The target is a DUF1653 domain-containing protein. Its binding site spans a set of strands and the loops beside them, and the binder is a 76-residue minibinder.

Target sequence: MSLQRGIYQHYKGNLYQVFSVAKHSETEEELVVYQCLYGDYSTWVRPLEMFTETLKMADGSIVPRFKLIQST

Starting binder sequence: GLKRRRTVVYVKYKIGDKPLELEFSDDGRITINGKSYSSLVKVNADRIIAKERQMAALNPEITDLEIEVREEEDEQ

Predicted complex (target, then binder):
Amino acid sequence: MSLQRGIYQHYKGNLYQVFSVAKHSETEEELVVYQCLYGDYSTWVRPLEMFTETLKMADGSIVPRFKLIQST
Amino acid sequence: GLKRRRTVVYVKYKIGDKPLELEFSDDGRITINGKSYSSLVKVNADRIIAKERQMAALNPEITDLEIEVREEEDEQ
Repeated sequence: MSLQRGIYQHYKGNLYQVFSVAKHSETEEELVVYQCLYGDYSTWVRPLEMFTETLKMADGSIVPRFKLIQST
Repeated sequence: GLKRRRTVVYVKYKIGDKPLELEFSDDGRITINGKSYSSLVKVNADRIIAKERQMAALNPEITDLEIEVREEEDEQ
């Protein structure tokens, strides 16, 4: 399962650019490599399952934690 | 009236064959391929420049990187 490279919006509104999915050398866990497009412009990793998870909102709707808004 | 200066960083490049055009205003507005978004956190222009150059150097799919910094005044 691959993740589409692109710009994603966190459900709280902040923007991130995903460049790749890496594999942790010790655990083989897949990690999304992404950059904040705000603040200190820092680079982060997040487990693929946590990046792609959905949330159940109070009104019952299901939304992605990070939504793809522009593929690259 | 009072004049305000704001800094806008323009970043343009291709990734693969797809163009990407970003604008970062220090008032928190971000434009991605012409569509505007808001951020509550100020963007540091020097940080953007350094990181975009670093990412382009490390990613061979990124080509044609252009970065421009403009100082703009708001009319009032």

The target's strands offer nonpolar Ile7, Leu15 and Phe19 alongside polar Gln17 and Gln70. Its loops supply Arg5, Thr72 and the stretch from Leu37 to Ser42.

However plausible, all structures and binding effects here are computed, not measured. Each variant edits the reference, meaning the best binder so far, which at first is the starting design.

## Variant 1

Isoleucine 32 and asparagine 59 both change to tryptophan. Ile32 rests against target Ile7 and Gln70, while Asn59 grazes target Phe19. Does the binder hold on any differently?

Prediction: Yes, it holds on far less well, with no reliable bound position. Tryptophan may be too bulky at 32, though either edit could be responsible. The reference stays.

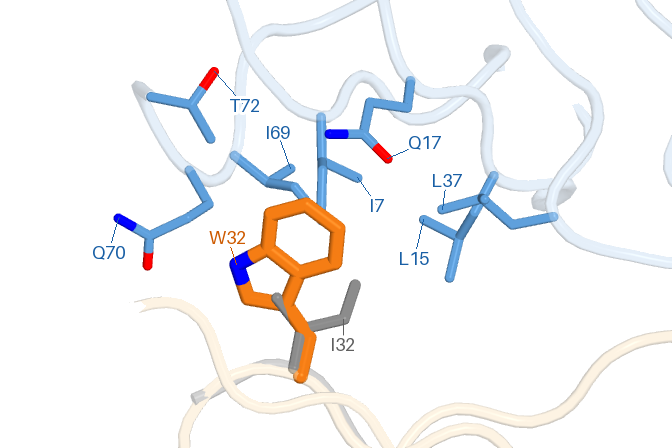
Isoleucine 32 to tryptophan, overlaid on the reference pose, with the old side chain gray, the new one orange and target residues, including Ile7 and Gln70, blue. Dashes in these pictures mark polar contacts in a single prediction; the discussion ignores those that don't recur across predictions.

## Variant 2

The edits are leucine 20 to glutamate and lysine 51 to valine. Leu20 lies against target Ile7 and Thr72; Lys51 touches target Tyr41 and hydrogen-bonds to Thr43. Is the pair affinity-enhancing, affinity-reducing or affinity-neutral?

Prediction: Strongly affinity-reducing, and the pair is dropped. No dependable complex emerges. A charge beside nonpolar target Ile7 may be costly, as may valine's poor fit to a helix.

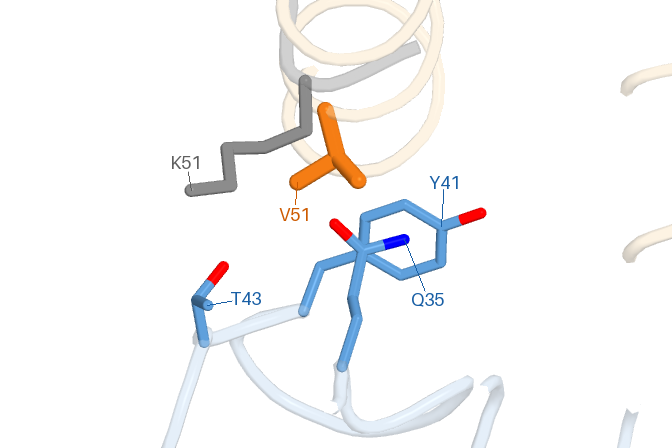
Lysine 51 to valine, overlaid on the reference pose near target Tyr41 and Thr43.

## Variant 3

In a binder loop, lysine 42 changes to glutamine and valine 43 to histidine. Lys42 bonds backbone to backbone with target Gly39, and Val43 brushes target Tyr38 and Gly39. Would these edits impair recognition?

Prediction: Yes, severely, so the reference stays. The binder's placement becomes uncertain. Glutamine can make the same backbone bond, so the larger histidine is the likelier cause.

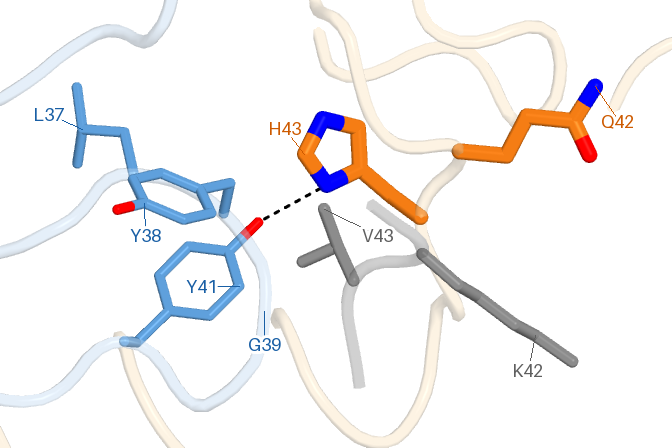
Valine 43 to histidine and lysine 42 to glutamine, near target Tyr38 and Gly39.

## Variant 4

Asparagine 33 changes to arginine and glutamate 61 to lysine, both in loops. Asn33 hydrogen-bonds to target Gln70, and Glu61 forms a salt bridge with target Arg5. Does the binder's hold change?

Prediction: Yes, it weakens greatly, and neither edit is kept. There is no trustworthy pose, but lysine plausibly turns attraction to target Arg5 into repulsion.

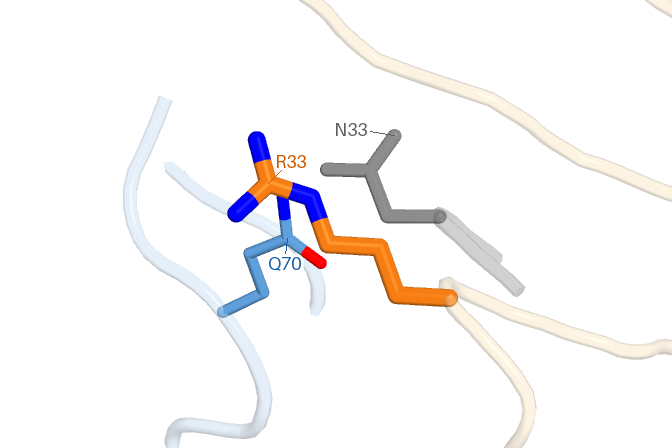
Asparagine 33 to arginine, beside target Gln70.

## Variant 5

In the binder's helix, arginine 47 changes to lysine and isoleucine 48 to valine. Arg47 touches target Asp40 and bonds to its backbone; Ile48 leans on target Tyr41. How should the effect on affinity be categorised?

Prediction: Affinity-enhancing, and this becomes the reference. Both smaller residues keep their partners, although the hydrogen bonds to target Asp40 and Thr43 disappear. Binder Asn44 gains a backbone bond with target Gly39, suggesting that less bulk lets the loops settle together.

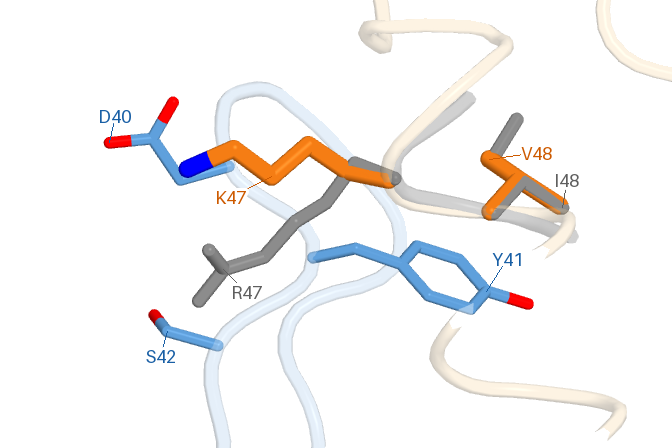
Arginine 47 to lysine and isoleucine 48 to valine, near target Asp40 and Tyr41.

## Variant 6

Lysines 47 and 51, which touch target Asp40 and Tyr41 respectively, both change to arginine. Is it true that recognition would suffer?

Prediction: True, and by a wide margin. The reference stays. Arg51 still meets target Tyr41, but Arg47 hardly reaches Asp40, and binder Glu52 loses its bond and packing with Tyr41. Two larger side chains may displace the helix.

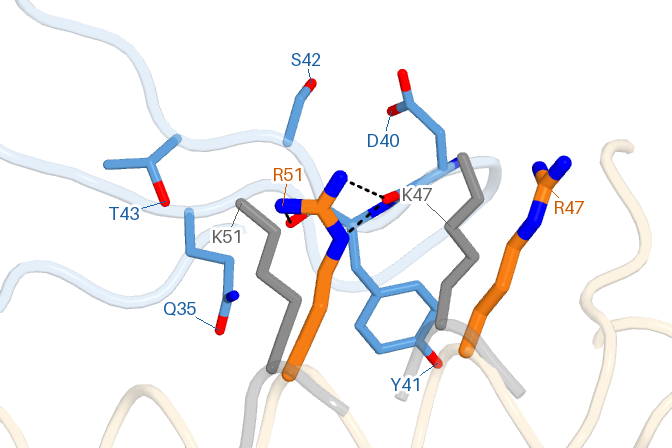
Lysines 47 and 51 to arginine, near target Asp40, Tyr41 and Ser42.

## Variant 7

The edits are leucine 22 to lysine, on a strand, and lysine 42 to proline. Leu22 only skims target Ile7 and Tyr41; Lys42 shares a backbone bond with target Gly39. Does the binder grip differently?

Prediction: Yes, it holds on better and becomes the reference. Lys22 hydrogen-bonds to target Gln17 and Tyr41, and new bonds reach target Gln70 and Ser71. Pro42 only grazes target Gly39, and binder Asn44's bond there goes, as does packing against target Ile7. Lysine's reach to two polar partners may outweigh these losses, though its contribution is not isolated.

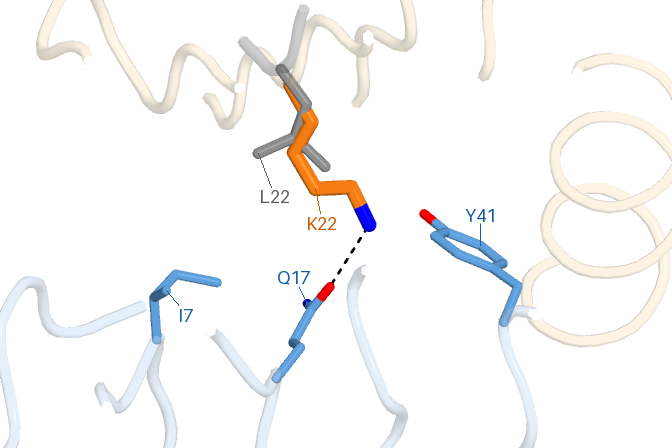
Leucine 22 to lysine, among target Ile7, Gln17 and Tyr41.

## Variant 8

Glycine 16 changes to aspartate and valine 41 to isoleucine, both in binder loops. Gly16 just reaches target Arg5; Val41 touches target Gly39 and bonds to its backbone. Does affinity rise, fall or hold steady?

Prediction: It holds roughly steady, so the reference stays. Asp16 forms a salt bridge with target Arg5, Ile41 keeps valine's contacts, and binder Pro42 and Asn44 gain backbone bonds to target Gly39. The contacts do not explain the lack of benefit.

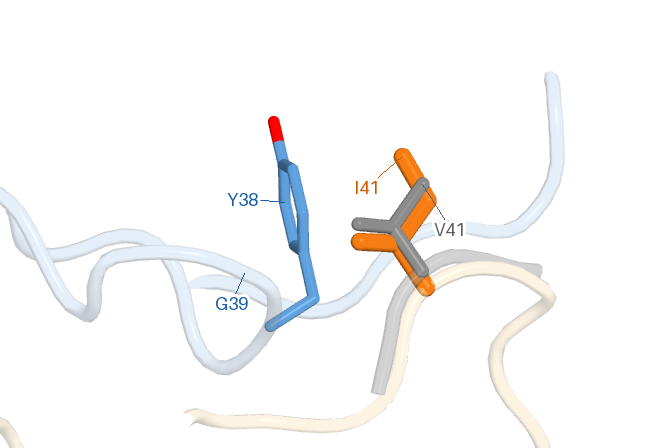
Valine 41 to isoleucine, beside target Tyr38 and Gly39.

## Variant 9

The strand edits are phenylalanine 24 to tyrosine and isoleucine 32 to methionine. Phe24 sits against target Leu37 and Tyr41; Ile32 meets target Gln70 through packing and a backbone hydrogen bond. Would recognition be impaired?

Prediction: Yes, greatly, and both edits are discarded. No convincing bound arrangement appears. A hydroxyl may suit the snug contact at 24 poorly, and methionine may support the strand less well than isoleucine.

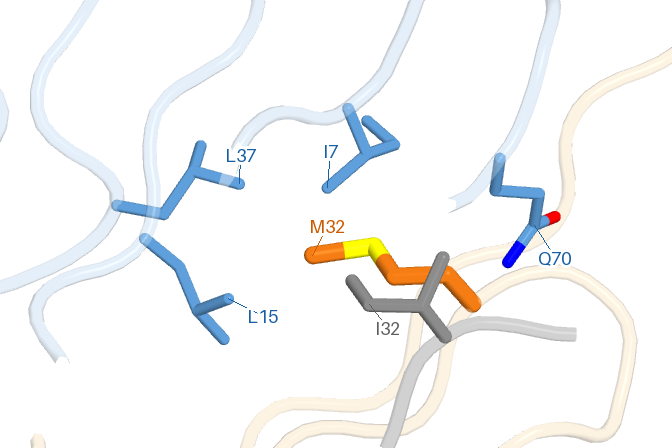
Isoleucine 32 to methionine, near target Leu15 and Gln70.

## Variant 10

Isoleucine 30 changes to proline and lysine 35 to tyrosine. Ile30 presses on target Leu15, while Lys35 lightly touches target Gln70. Does the swap alter the binder's hold?

Prediction: Yes, it loses much of its hold and has no clear placement. Proline lacks a backbone amide hydrogen and probably disrupts this strand. The reference stays.

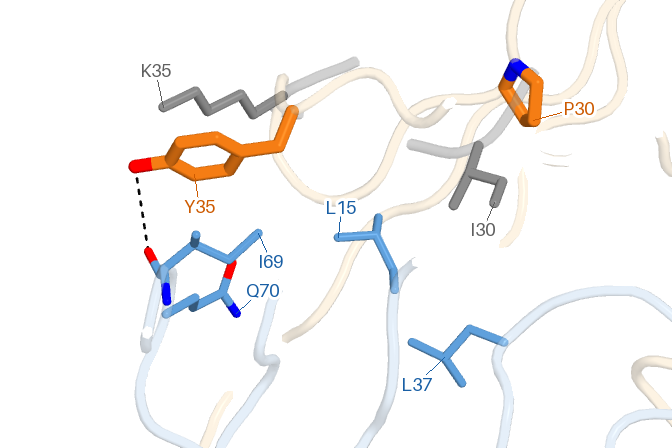
Lysine 35 to tyrosine and isoleucine 30 to proline, near target Leu15 and Gln70.

## Variant 11

The edits are tyrosine 13 to glycine and valine 43 to asparagine. Tyr13 hydrogen-bonds to target Gln17, and Val43 now nestles against target Tyr38 and Tyr41. Which affinity category fits?

Prediction: Strongly affinity-reducing, with no reliable pose, so neither is kept. Glycine removes the bonding side chain and may loosen its strand. Asparagine, like histidine earlier, may be too polar for position 43.

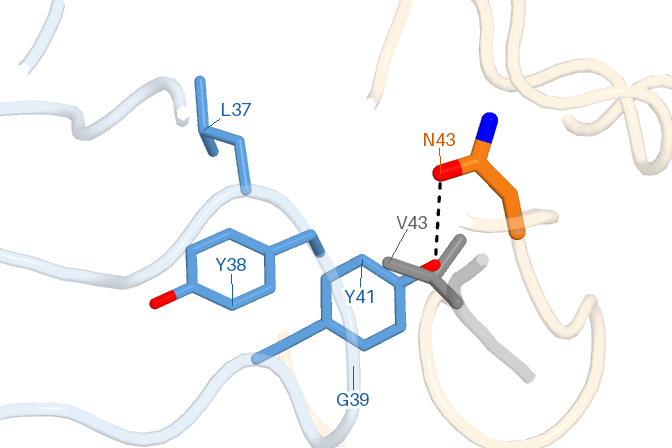
Valine 43 to asparagine, near target Tyr38 and Tyr41.

## Variant 12

Lysine 18 changes to serine and lysine 51 to arginine. Lys18, on a strand, bonds to target Ser71 and touches Thr72; Lys51 lies along target Tyr41. These edits would impair recognition: true?

Prediction: Not true; recognition improves, and this becomes the reference. Ser18 bonds to the backbone of target Thr72. Arg51 bonds to the backbone of target Asp40 and contacts Tyr41 and Ser42, while backbone bonds to target Gly39 return. Arg51 also appears in variant 6, so its value probably depends on context, perhaps on keeping binder Lys47.

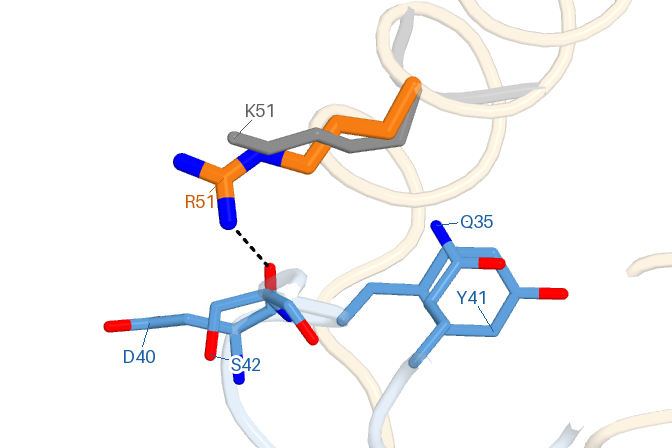
Lysine 51 to arginine, near target Asp40, Tyr41 and Ser42.

## Variant 13

Phenylalanine 24 changes to tyrosine and tyrosine 37 to isoleucine. Phe24 contacts target Leu37 and Tyr41; binder Tyr37, on another strand, covers target Leu15 and Ile69. Is the target held any differently?

Prediction: Yes, far more weakly, and the reference stays. The pose is unresolved. Tyr24 again accompanies a large loss, but removing the ring at binder position 37 may also matter.

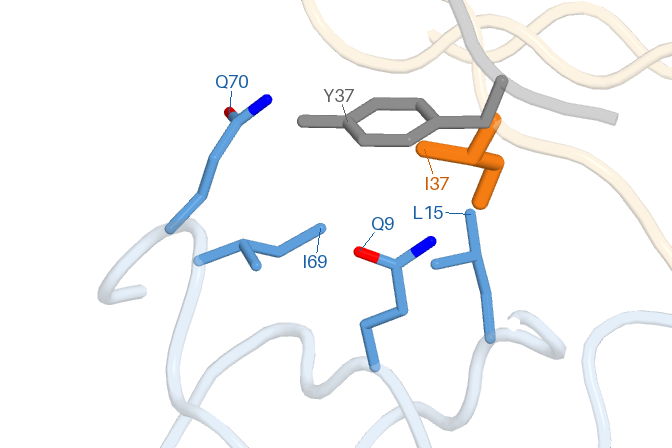
Tyrosine 37 to isoleucine, overlaid on the reference pose near target Leu15 and Ile69.

## Variant 14

The edits are phenylalanine 24 to methionine and glutamate 52 to lysine. Phe24 touches target Leu37 and Tyr41, and Glu52, in the helix, touches and hydrogen-bonds to that tyrosine. Is affinity enhanced, reduced or unchanged?

Prediction: Sharply reduced, with no credible complex, and the pair is dropped. Losing a ring and a hydrogen-bond acceptor probably leaves target Tyr41 poorly accommodated.

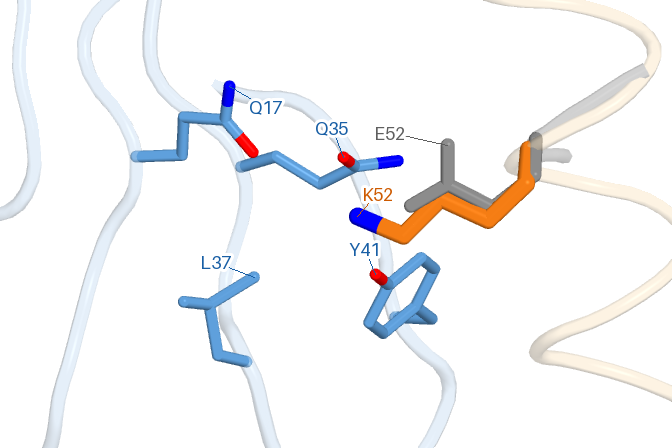
Glutamate 52 to lysine, overlaid on the reference pose near target Gln35 and Tyr41.

## Variant 15

Lysine 22 changes to methionine and lysine 47 to isoleucine. Lys22 bonds to target Gln17 and Tyr41, while Lys47 rests on target Asp40. Is it true that recognition would weaken?

Prediction: True, it weakens, so the reference stays. Both new residues make only glancing contact, and bonds to the backbones of target Gly39 and Asp40 are lost. Added packing on target Ile7, Gln9 and Gly39 apparently cannot replace the polar contacts.

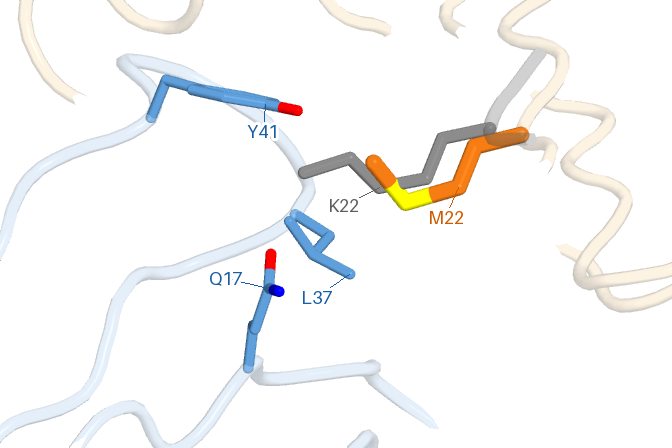
Lysine 22 to methionine, near target Gln17, Leu37 and Tyr41.

## Variant 16

Tyrosine 37 changes to threonine and isoleucine 62 to tyrosine. Tyr37 lies over target Leu15 and Ile69; Ile62, in a loop, brushes target Phe19. Does the binder's grip change?

Prediction: Yes, it loosens greatly, and neither edit is kept. Tyr62 bonds to target Gln17, but Thr37 finds no lasting partner. Binder Ile15 leaves target Arg5, and binder Ser18 leaves target Thr72. As in variant 13, the missing ring may be an anchor.

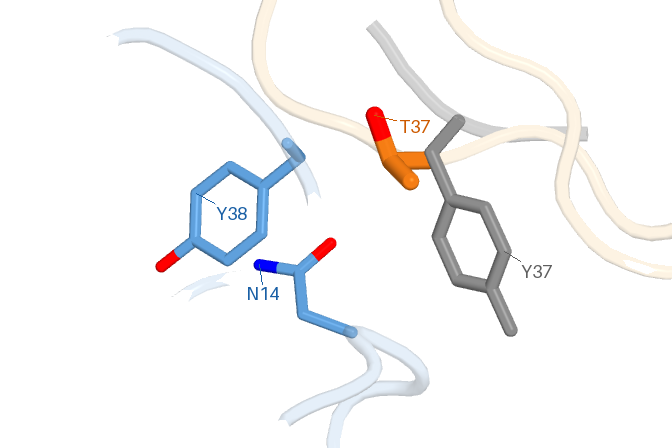
Tyrosine 37 to threonine, with the reference binder overlaid on the new pose, near target Asn14 and Tyr38.

## What the target wants

The best design is variant 12, predicted to bind far better than the start. It carries Ser18, Lys22, Pro42, Lys47, Val48 and Arg51.

Final binder sequence: GLKRRRTVVYVKYKIGDSPLEKEFSDDGRITINGKSYSSLVPVNADKVIARERQMAALNPEITDLEIEVREEEDEQ

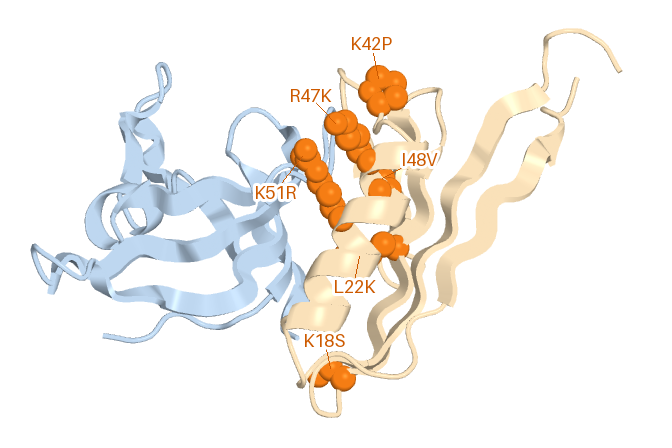
The whole final complex, with the target pale blue, the binder pale orange and side chains that differ from the start as orange spheres.

Because the edits come in pairs, preferences at single positions are inferences. The predictions favor surrounding target Tyr41 with nonpolar binder Phe24, Val43 and Val48, and with hydrogen bonds from binder Lys22 and Glu52. They also favor backbone pairing with target Gly39, and binder Lys47 together with Arg51 beside target Asp40.

Along the target's strands, the favored binder has branched, nonpolar Ile30 and Ile32 and aromatic Tyr37 over target Leu15. Its Tyr13 and Lys22 bond to target Gln17, and its Asn33 to target Gln70. Elsewhere, its small, polar Ser18 meets target Thr72, and its acidic Glu61 pairs with target Arg5.

The predictions argue against reversing the binder's charge at 52 or 61, replacing the rings at 13, 24 or 37, or putting proline at 30. They also disfavor polar residues at 20 or 43, longer side chains at 32 and a nonpolar residue at 22. Extra contacts alone do not guarantee better predicted binding.